# Substitutions in a minibinder against B3 domain-containing protein At2g33720-like

The target is the B3 domain-containing protein At2g33720-like, from Rosoideae.

Target sequence: MAETLLFPSLFASTREEQHLPCALNQAEHRGLDLGLSLGSIAYDPWIIKKKLTVSDLGELSRLLVPKSLTQKHVLRFMNKSLNERVHSSNGELVTVYDCDMKSKHELVFKYWPSSKSYVLQANWKKEFVNVRKLKEGDQIGLYWDARRSIFVFSLLKRAD

Starting binder: MSKRELYDMLLQMIAKKFGKEVGLKAVNRVDELGLSDFDEMSEEELQKVLNVLDEVAKEAENQ

Structure prediction before any mutation:
Amino acid sequence: MAETLLFPSLFASTREEQHLPCALNQAEHRGLDLGLSLGSIAYDPWIIKKKLTVSDLGELSRLLVPKSLTQKHVLRFMNKSLNERVHSSNGELVTVYDCDMKSKHELVFKYWPSSKSYVLQANWKKEFVNVRKLKEGDQIGLYWDARRSIFVFSLLKRAD
Amino acid sequence: MSKRELYDMLLQMIAKKFGKEVGLKAVNRVDELGLSDFDEMSEEELQKVLNVLDEVAKEAENQ
């Protein structure tokens, strides 16, 4: 009995790990490359960076993500079944973690052939544009955390 | 204005006038046309795109 009570805080630490610094998640993902690059001292996990356009703020409620970056840095880490669902007409519901606000959001991740791009859509406008007051030229960062199977989002720089 | 830019402009106008769901319906129906290259559309392909957008807009006006 007393020994169970001695460890309650240790078992609760899992919740605090949900707020790992955004940079640590990407560094852990790439840690297998045992210091082969001295340049890794200035590690930047935001492999996908985008300056928001007017259409990313519009009524379609979607973020366009470039095809080549998405294929290289996201789809490569998805199994075949998940990849097929992303390319289906319905897309795939995914978690997007806003690491600045420490909040989880659900968006639809889908390929748009007409735009030669992938999108994060559904409540993108309500839950990101409106909540974060995003505007044209703001630079956002995005990466896929393959271990958790989530996107991680940050607002990197406000437009001037 | 390129044909892709015309499509993008009309799509944004539909979404602004009729809302997100109608705009997404328009995208889905255009994507169902199976066009291989929106940057190099033929005039016939562009007309198919314009017809789809018009159909979606007319449906939305009747709701």

All structures and binding outcomes here are computed predictions, and none has been measured.

1. What does R4L+K20M do, with one substitution in each of the binder's first two helices? Predicted binding is about unchanged, so the starting design remains the running best. The new side chains give up hydrogen bonds to the target backbone at S114 and A122, respectively. Possibly in compensation, M20 lies against target E59 as well as L60 and S61, and binder D8 gains a hydrogen bond to target S55.

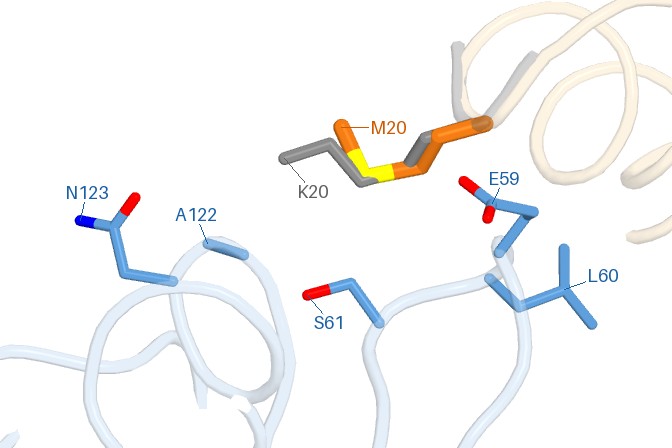
K20M beside target E59, L60, S61 and A122, with the old side chain gray, the new one orange and target residues blue. The close-ups each come from a single predicted structure, whose polar contacts are dashed; the text goes by what most predictions agree on, which may be fewer bonds.

2. How does D31W, in helix 2, fare? It comes out behind in the prediction and is dropped. D31 rests against target P113 and S114, hydrogen bonding to the serine's backbone and side chain. The variant cannot be placed reliably, plausibly because tryptophan is bulky and cannot accept those bonds.

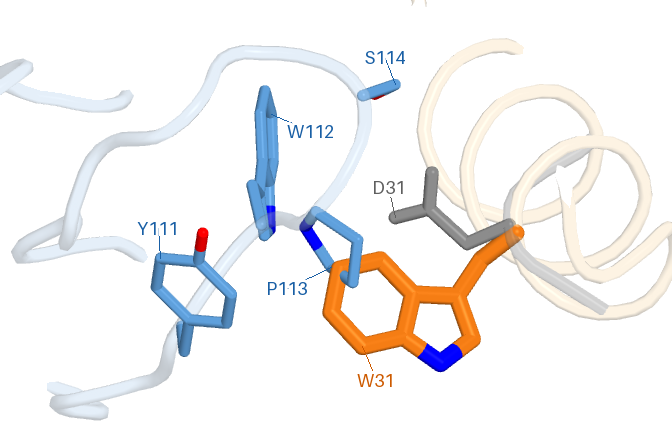
D31W overlaid on the earlier pose, near target W112, P113 and S114.

3. What about A15H, in helix 1? This is expected to hurt. A15 sits against target E59 and L60, whereas the histidine variant has no dependable pose. The space that holds a methyl group may be too tight for a ring.

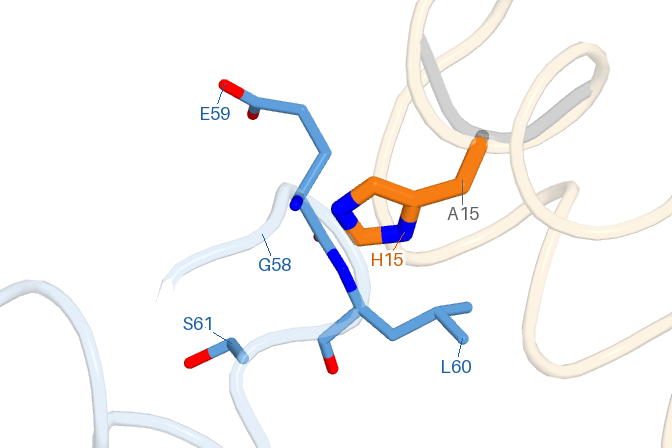
A15H overlaid on the earlier pose, near target E59 and L60.

4. What follows from R4K+D31E, which preserves both charges? Predicted binding is improved, and the pair becomes the running best. K4 loses arginine's hydrogen bond and only grazes target S114 and S115. E31 keeps aspartate's contacts, including both bonds to target S114, and also reaches W112. Its extra methylene may explain the gain, though this trial does not separate the substitutions.

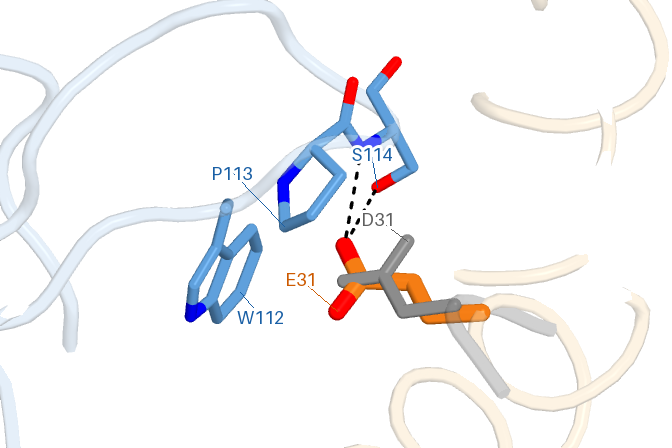
D31E with target W112, P113 and S114.

5. Where does L11M+V27P leave the design? It falls behind the running best in the prediction, with no clear pose. L11 in helix 1 contacts target L60, and V27 in helix 2 contacts target W112. Proline may distort the helix, or methionine may fit less well than leucine.

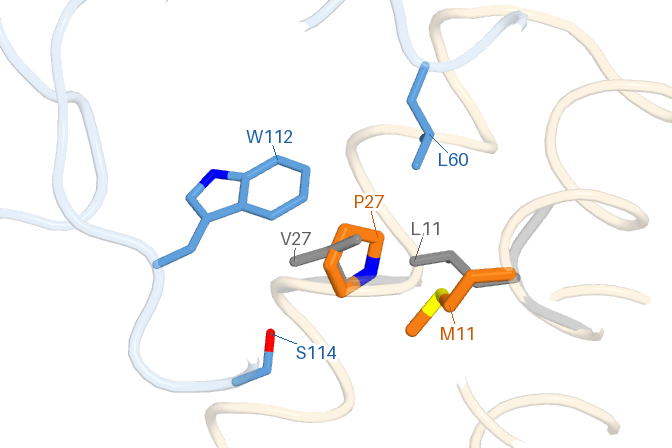
L11M+V27P overlaid on the earlier pose, near target L60, W112 and S114.

6. What happens with E31D, which restores the original aspartate? Predicted binding is reduced, so E31 stays. Its contacts with target W112, P113 and S114 give way to an uncertain placement. Because binder K4 is held constant, this suggests that glutamate's extra reach matters, at least alongside that lysine.

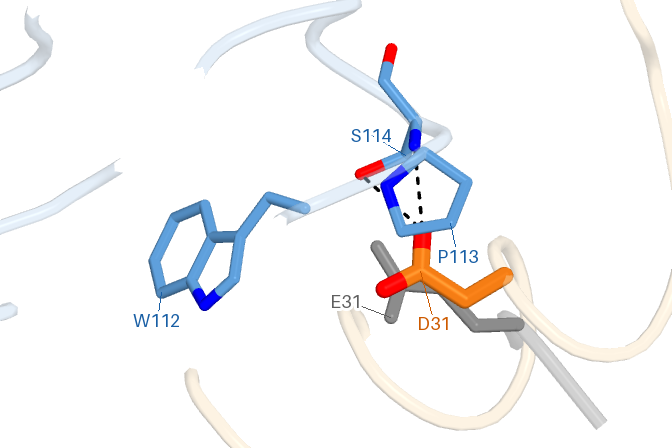
E31D with target W112, P113 and S114.

7. How does helix 1 respond to K16P? The variant comes out far behind in the prediction and lacks a reliable pose. K16 only brushes target E59, so the lost contact explains little. Proline could disrupt the helix, although something particular to lysine may also matter.

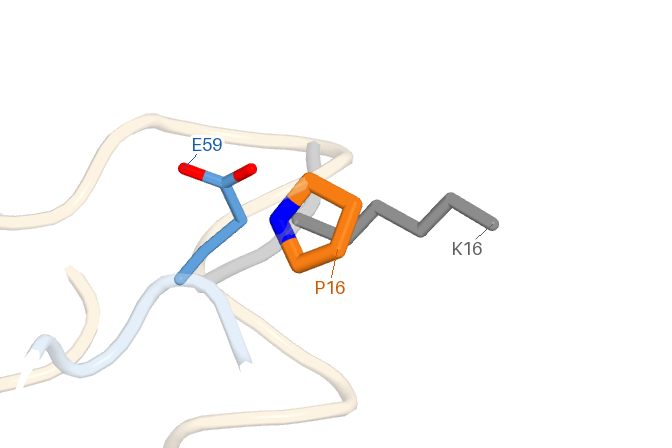
K16P overlaid on the earlier pose, near target E59.

8. What is the effect of K4R+L24Q? Predicted binding is greatly reduced, and the binder's placement becomes uncertain. K4 hardly meets the target, while L24 in helix 2 lies against target L60 and W112. Since the starting design accommodates R4, the likelier cause is putting a flexible, polar glutamine against those hydrophobic side chains.

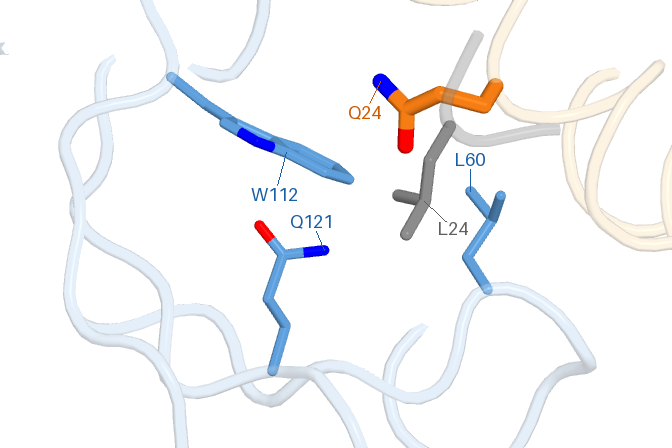
L24Q with target L60, W112 and Q121.

9. And L24F, on its own? It comes out ahead in the prediction and joins the running best. F24 keeps target L60 and W112 and adds Q121 and A122, suggesting that the ring fills this site more fully. Binder Q12 gains a hydrogen bond to the backbone of target S55, while binder K20 trades its bond to target A122 for packing against A122 and N123.

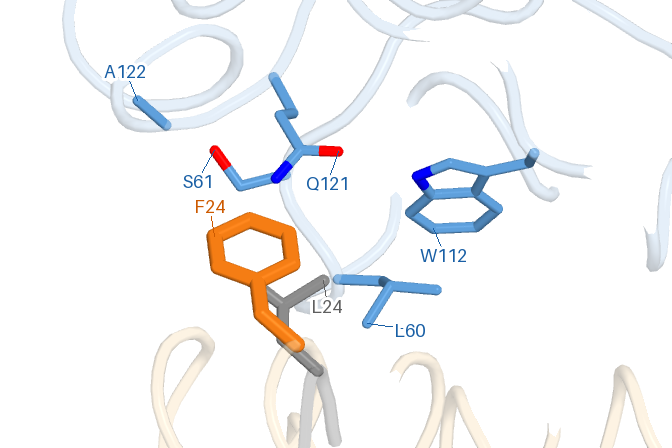
L24F with target L60, W112, Q121 and A122.

10. What does F38S do in the loop after helix 2? It is expected to hurt badly. F38 leans on target S114, whereas S38 merely skims target K116. Binder K4 and Y7 pick up contacts with target K116 and S114, respectively, but binder K16 and K20 lose packing at target E59, S61 and A122. Removing the ring seems to affect the whole interface.

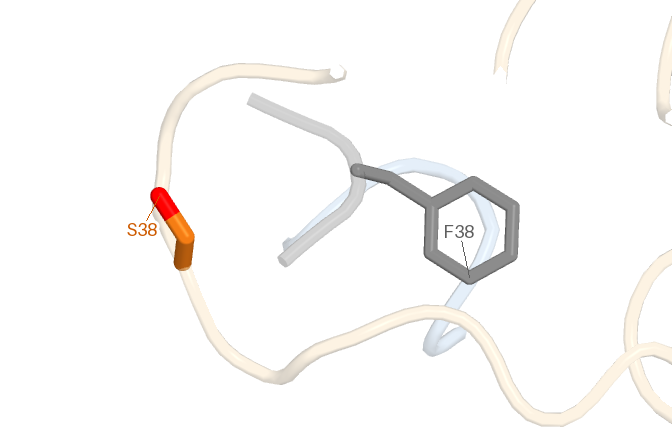
F38S with the old binder overlaid on the new pose and no target residue near enough to draw.

11. How does K16R, which keeps the positive charge, compare? It lands far behind in the prediction. K16 lies against target E59 in the running best, yet the arginine variant finds no convincing pose. Its broader head group may fit poorly, but the contacts do not explain so large a loss.

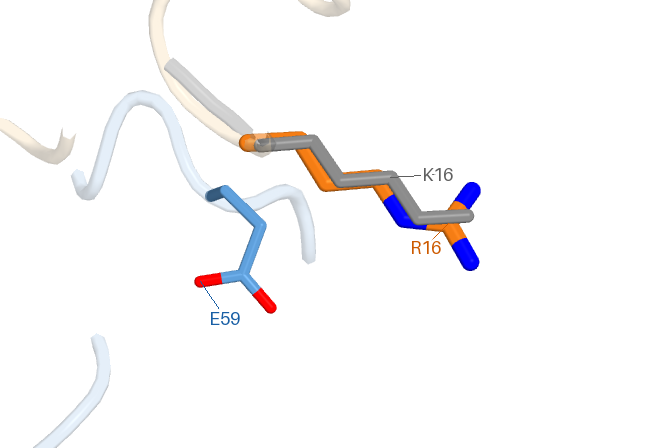
K16R overlaid on the earlier pose, near target E59.

12. What comes of F38H in the binder's loop? Predicted binding is sharply reduced. The phenylalanine contact with target S114 is replaced by no dependable arrangement. Histidine is aromatic but smaller and more polar, so a ring alone appears insufficient.

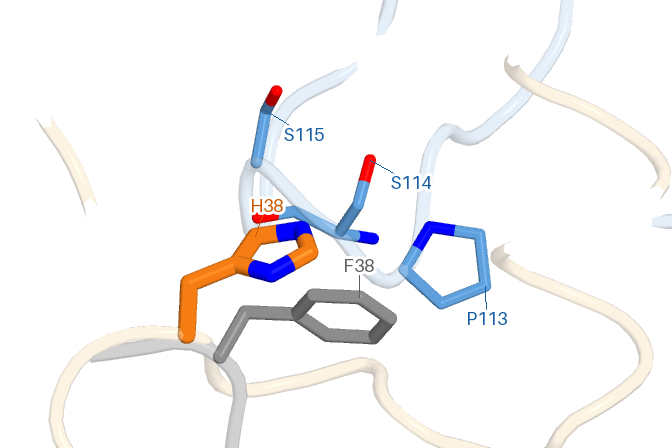
F38H overlaid on the earlier pose, near target P113, S114 and S115.

13. How does E31M fare in helix 2? It is expected to hurt a great deal, and the pose is unresolved. Methionine has similar reach but lacks the carboxylate that hydrogen bonds to target S114. This position seems to need a good acceptor as well as length.

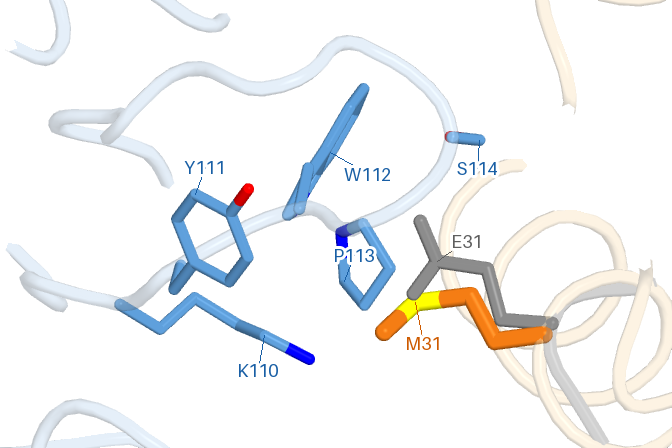
E31M overlaid on the earlier pose, near target W112, P113 and S114.

14. What if the loop carries F38M? The design comes out far behind in the prediction, without a trustworthy pose. Methionine is hydrophobic but lacks the flat ring that meets target S114. Taken with serine and histidine, it suggests that both the shape and the nonpolar character of phenylalanine count.

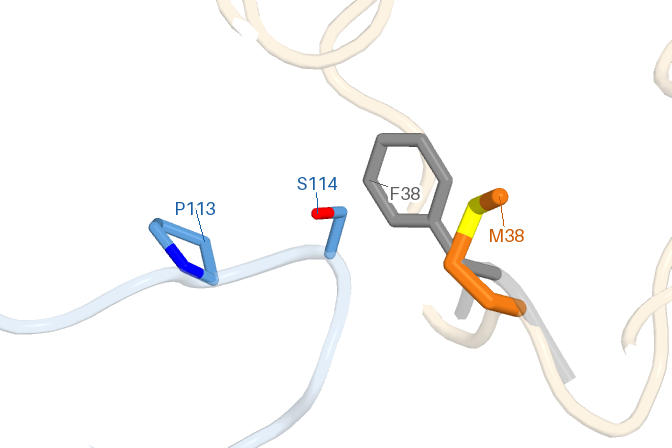
F38M with target P113 and S114.

15. What does A15L do in helix 1? Predicted binding is much reduced, and the variant cannot be positioned with confidence. Leucine is nonpolar like alanine but, like histidine, considerably larger. Crowding against target E59 and L60 would account for both results.

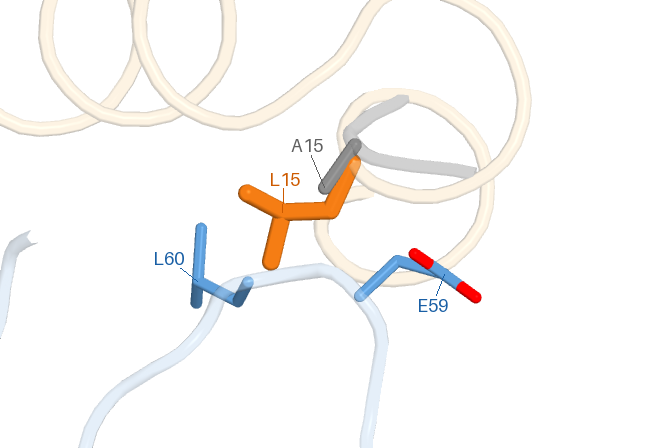
A15L overlaid on the earlier pose, near target E59 and L60.

16. What about F24Y+G34D, in helix 2 and the following loop? The pair comes out far ahead in the prediction and becomes the running best. Y24 retains the ring's packing and adds hydrogen bonds to the target backbone at L60, S61 and A122. Binder K20 regains its bond to target A122 and leaves N123. Position 34 makes no lasting target contact before or after, so the tyrosine hydroxyl is the likelier cause, though D34 could contribute indirectly.

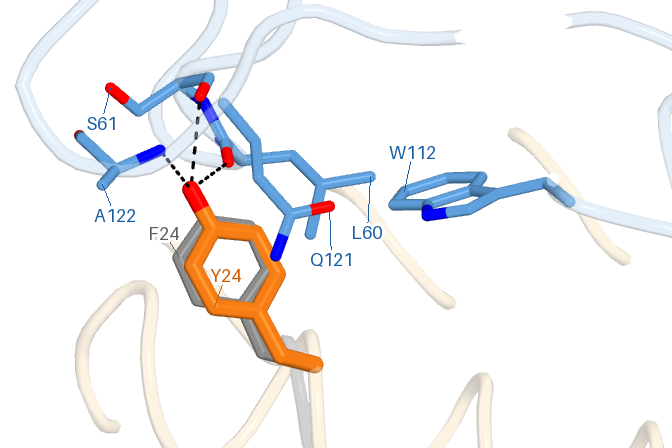
F24Y with target L60, S61, W112, Q121 and A122.

17. How does Q12K+N28D, spanning both helices, turn out? Predicted binding is greatly reduced, with no settled pose. Q12 hydrogen bonds to the backbone of target S55 and touches L60, while N28 hydrogen bonds to target K110. Aspartate might seem a natural partner for that lysine, but its effect cannot be separated from that of replacing Q12.

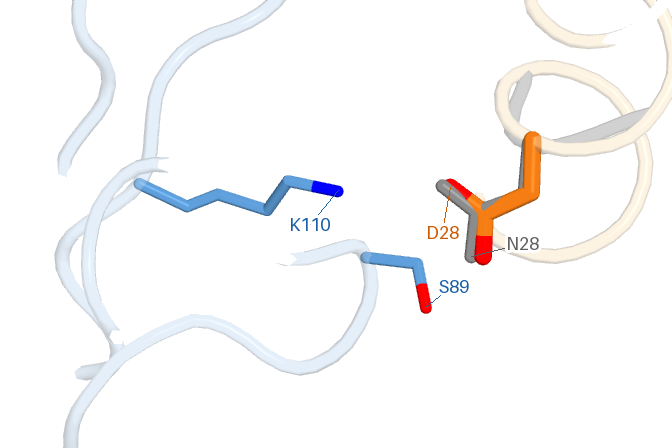
N28D overlaid on the earlier pose, near target S89 and K110.

18. What does Q12D do alone? It is expected to hurt severely. D12 touches target S55 but loses the hydrogen bond and the L60 contact, probably because aspartate is shorter and lacks the amide donor. The binder shifts: its K4 and Y7 bond to target S117 and S114, respectively, while its A15, K16 and K20 lose contacts at target E59 and S61.

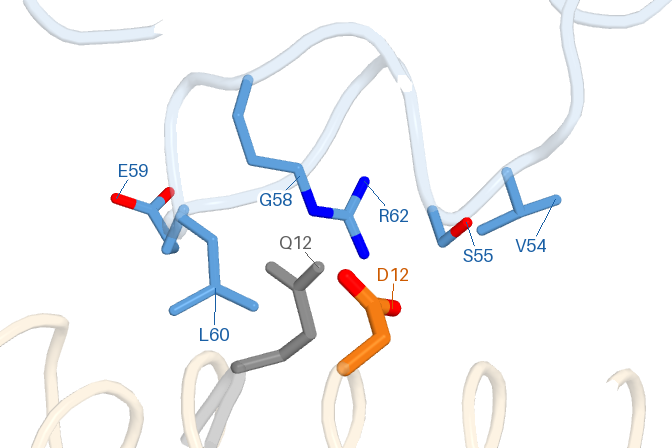
Q12D with target S55, E59, L60 and R62.

The best design overall comes from trial 16. It carries R4K+L24Y+D31E+G34D relative to the start, and its predicted binding is greatly improved.

Final binder: MSKKELYDMLLQMIAKKFGKEVGYKAVNRVEELDLSDFDEMSEEELQKVLNVLDEVAKEAENQ

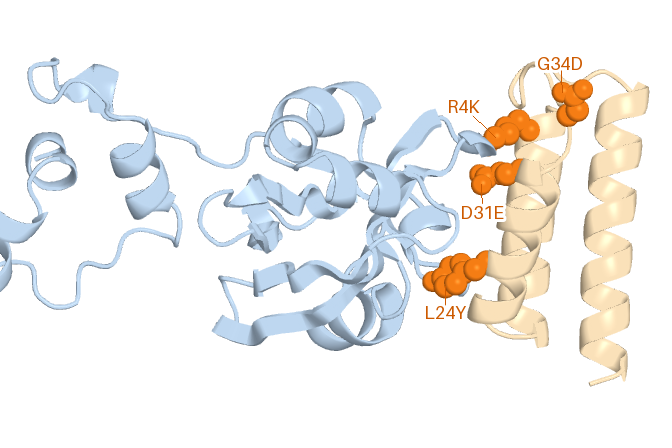
The final complex, with the target pale blue, the binder pale orange and side chains that differ from the start as orange spheres.

The predictions favor a binder that covers target L60 and W112 and hydrogen bonds to the backbone nearby. Binder position 24 does best with an aromatic ring, apparently tyrosine, which does both jobs. Position 31 favors glutamate, which reaches target W112 while bonding to S114. The binder also does best keeping a small alanine at 15, glutamine at 12, lysine at 16 and phenylalanine at 38.

Around these, binder L11 and V27 supply hydrophobic packing, K20 and N28 supply hydrogen bonds, and D37 and D39 form salt bridges with target K116, though none of these is tested alone. The predictions argue against bulk at 15, a shorter or nonpolar side chain at 31, aspartate at 12, proline in the contacting helices and probably glutamine at 24. Even a conservative-looking replacement at 16 or 38 carries a large predicted cost.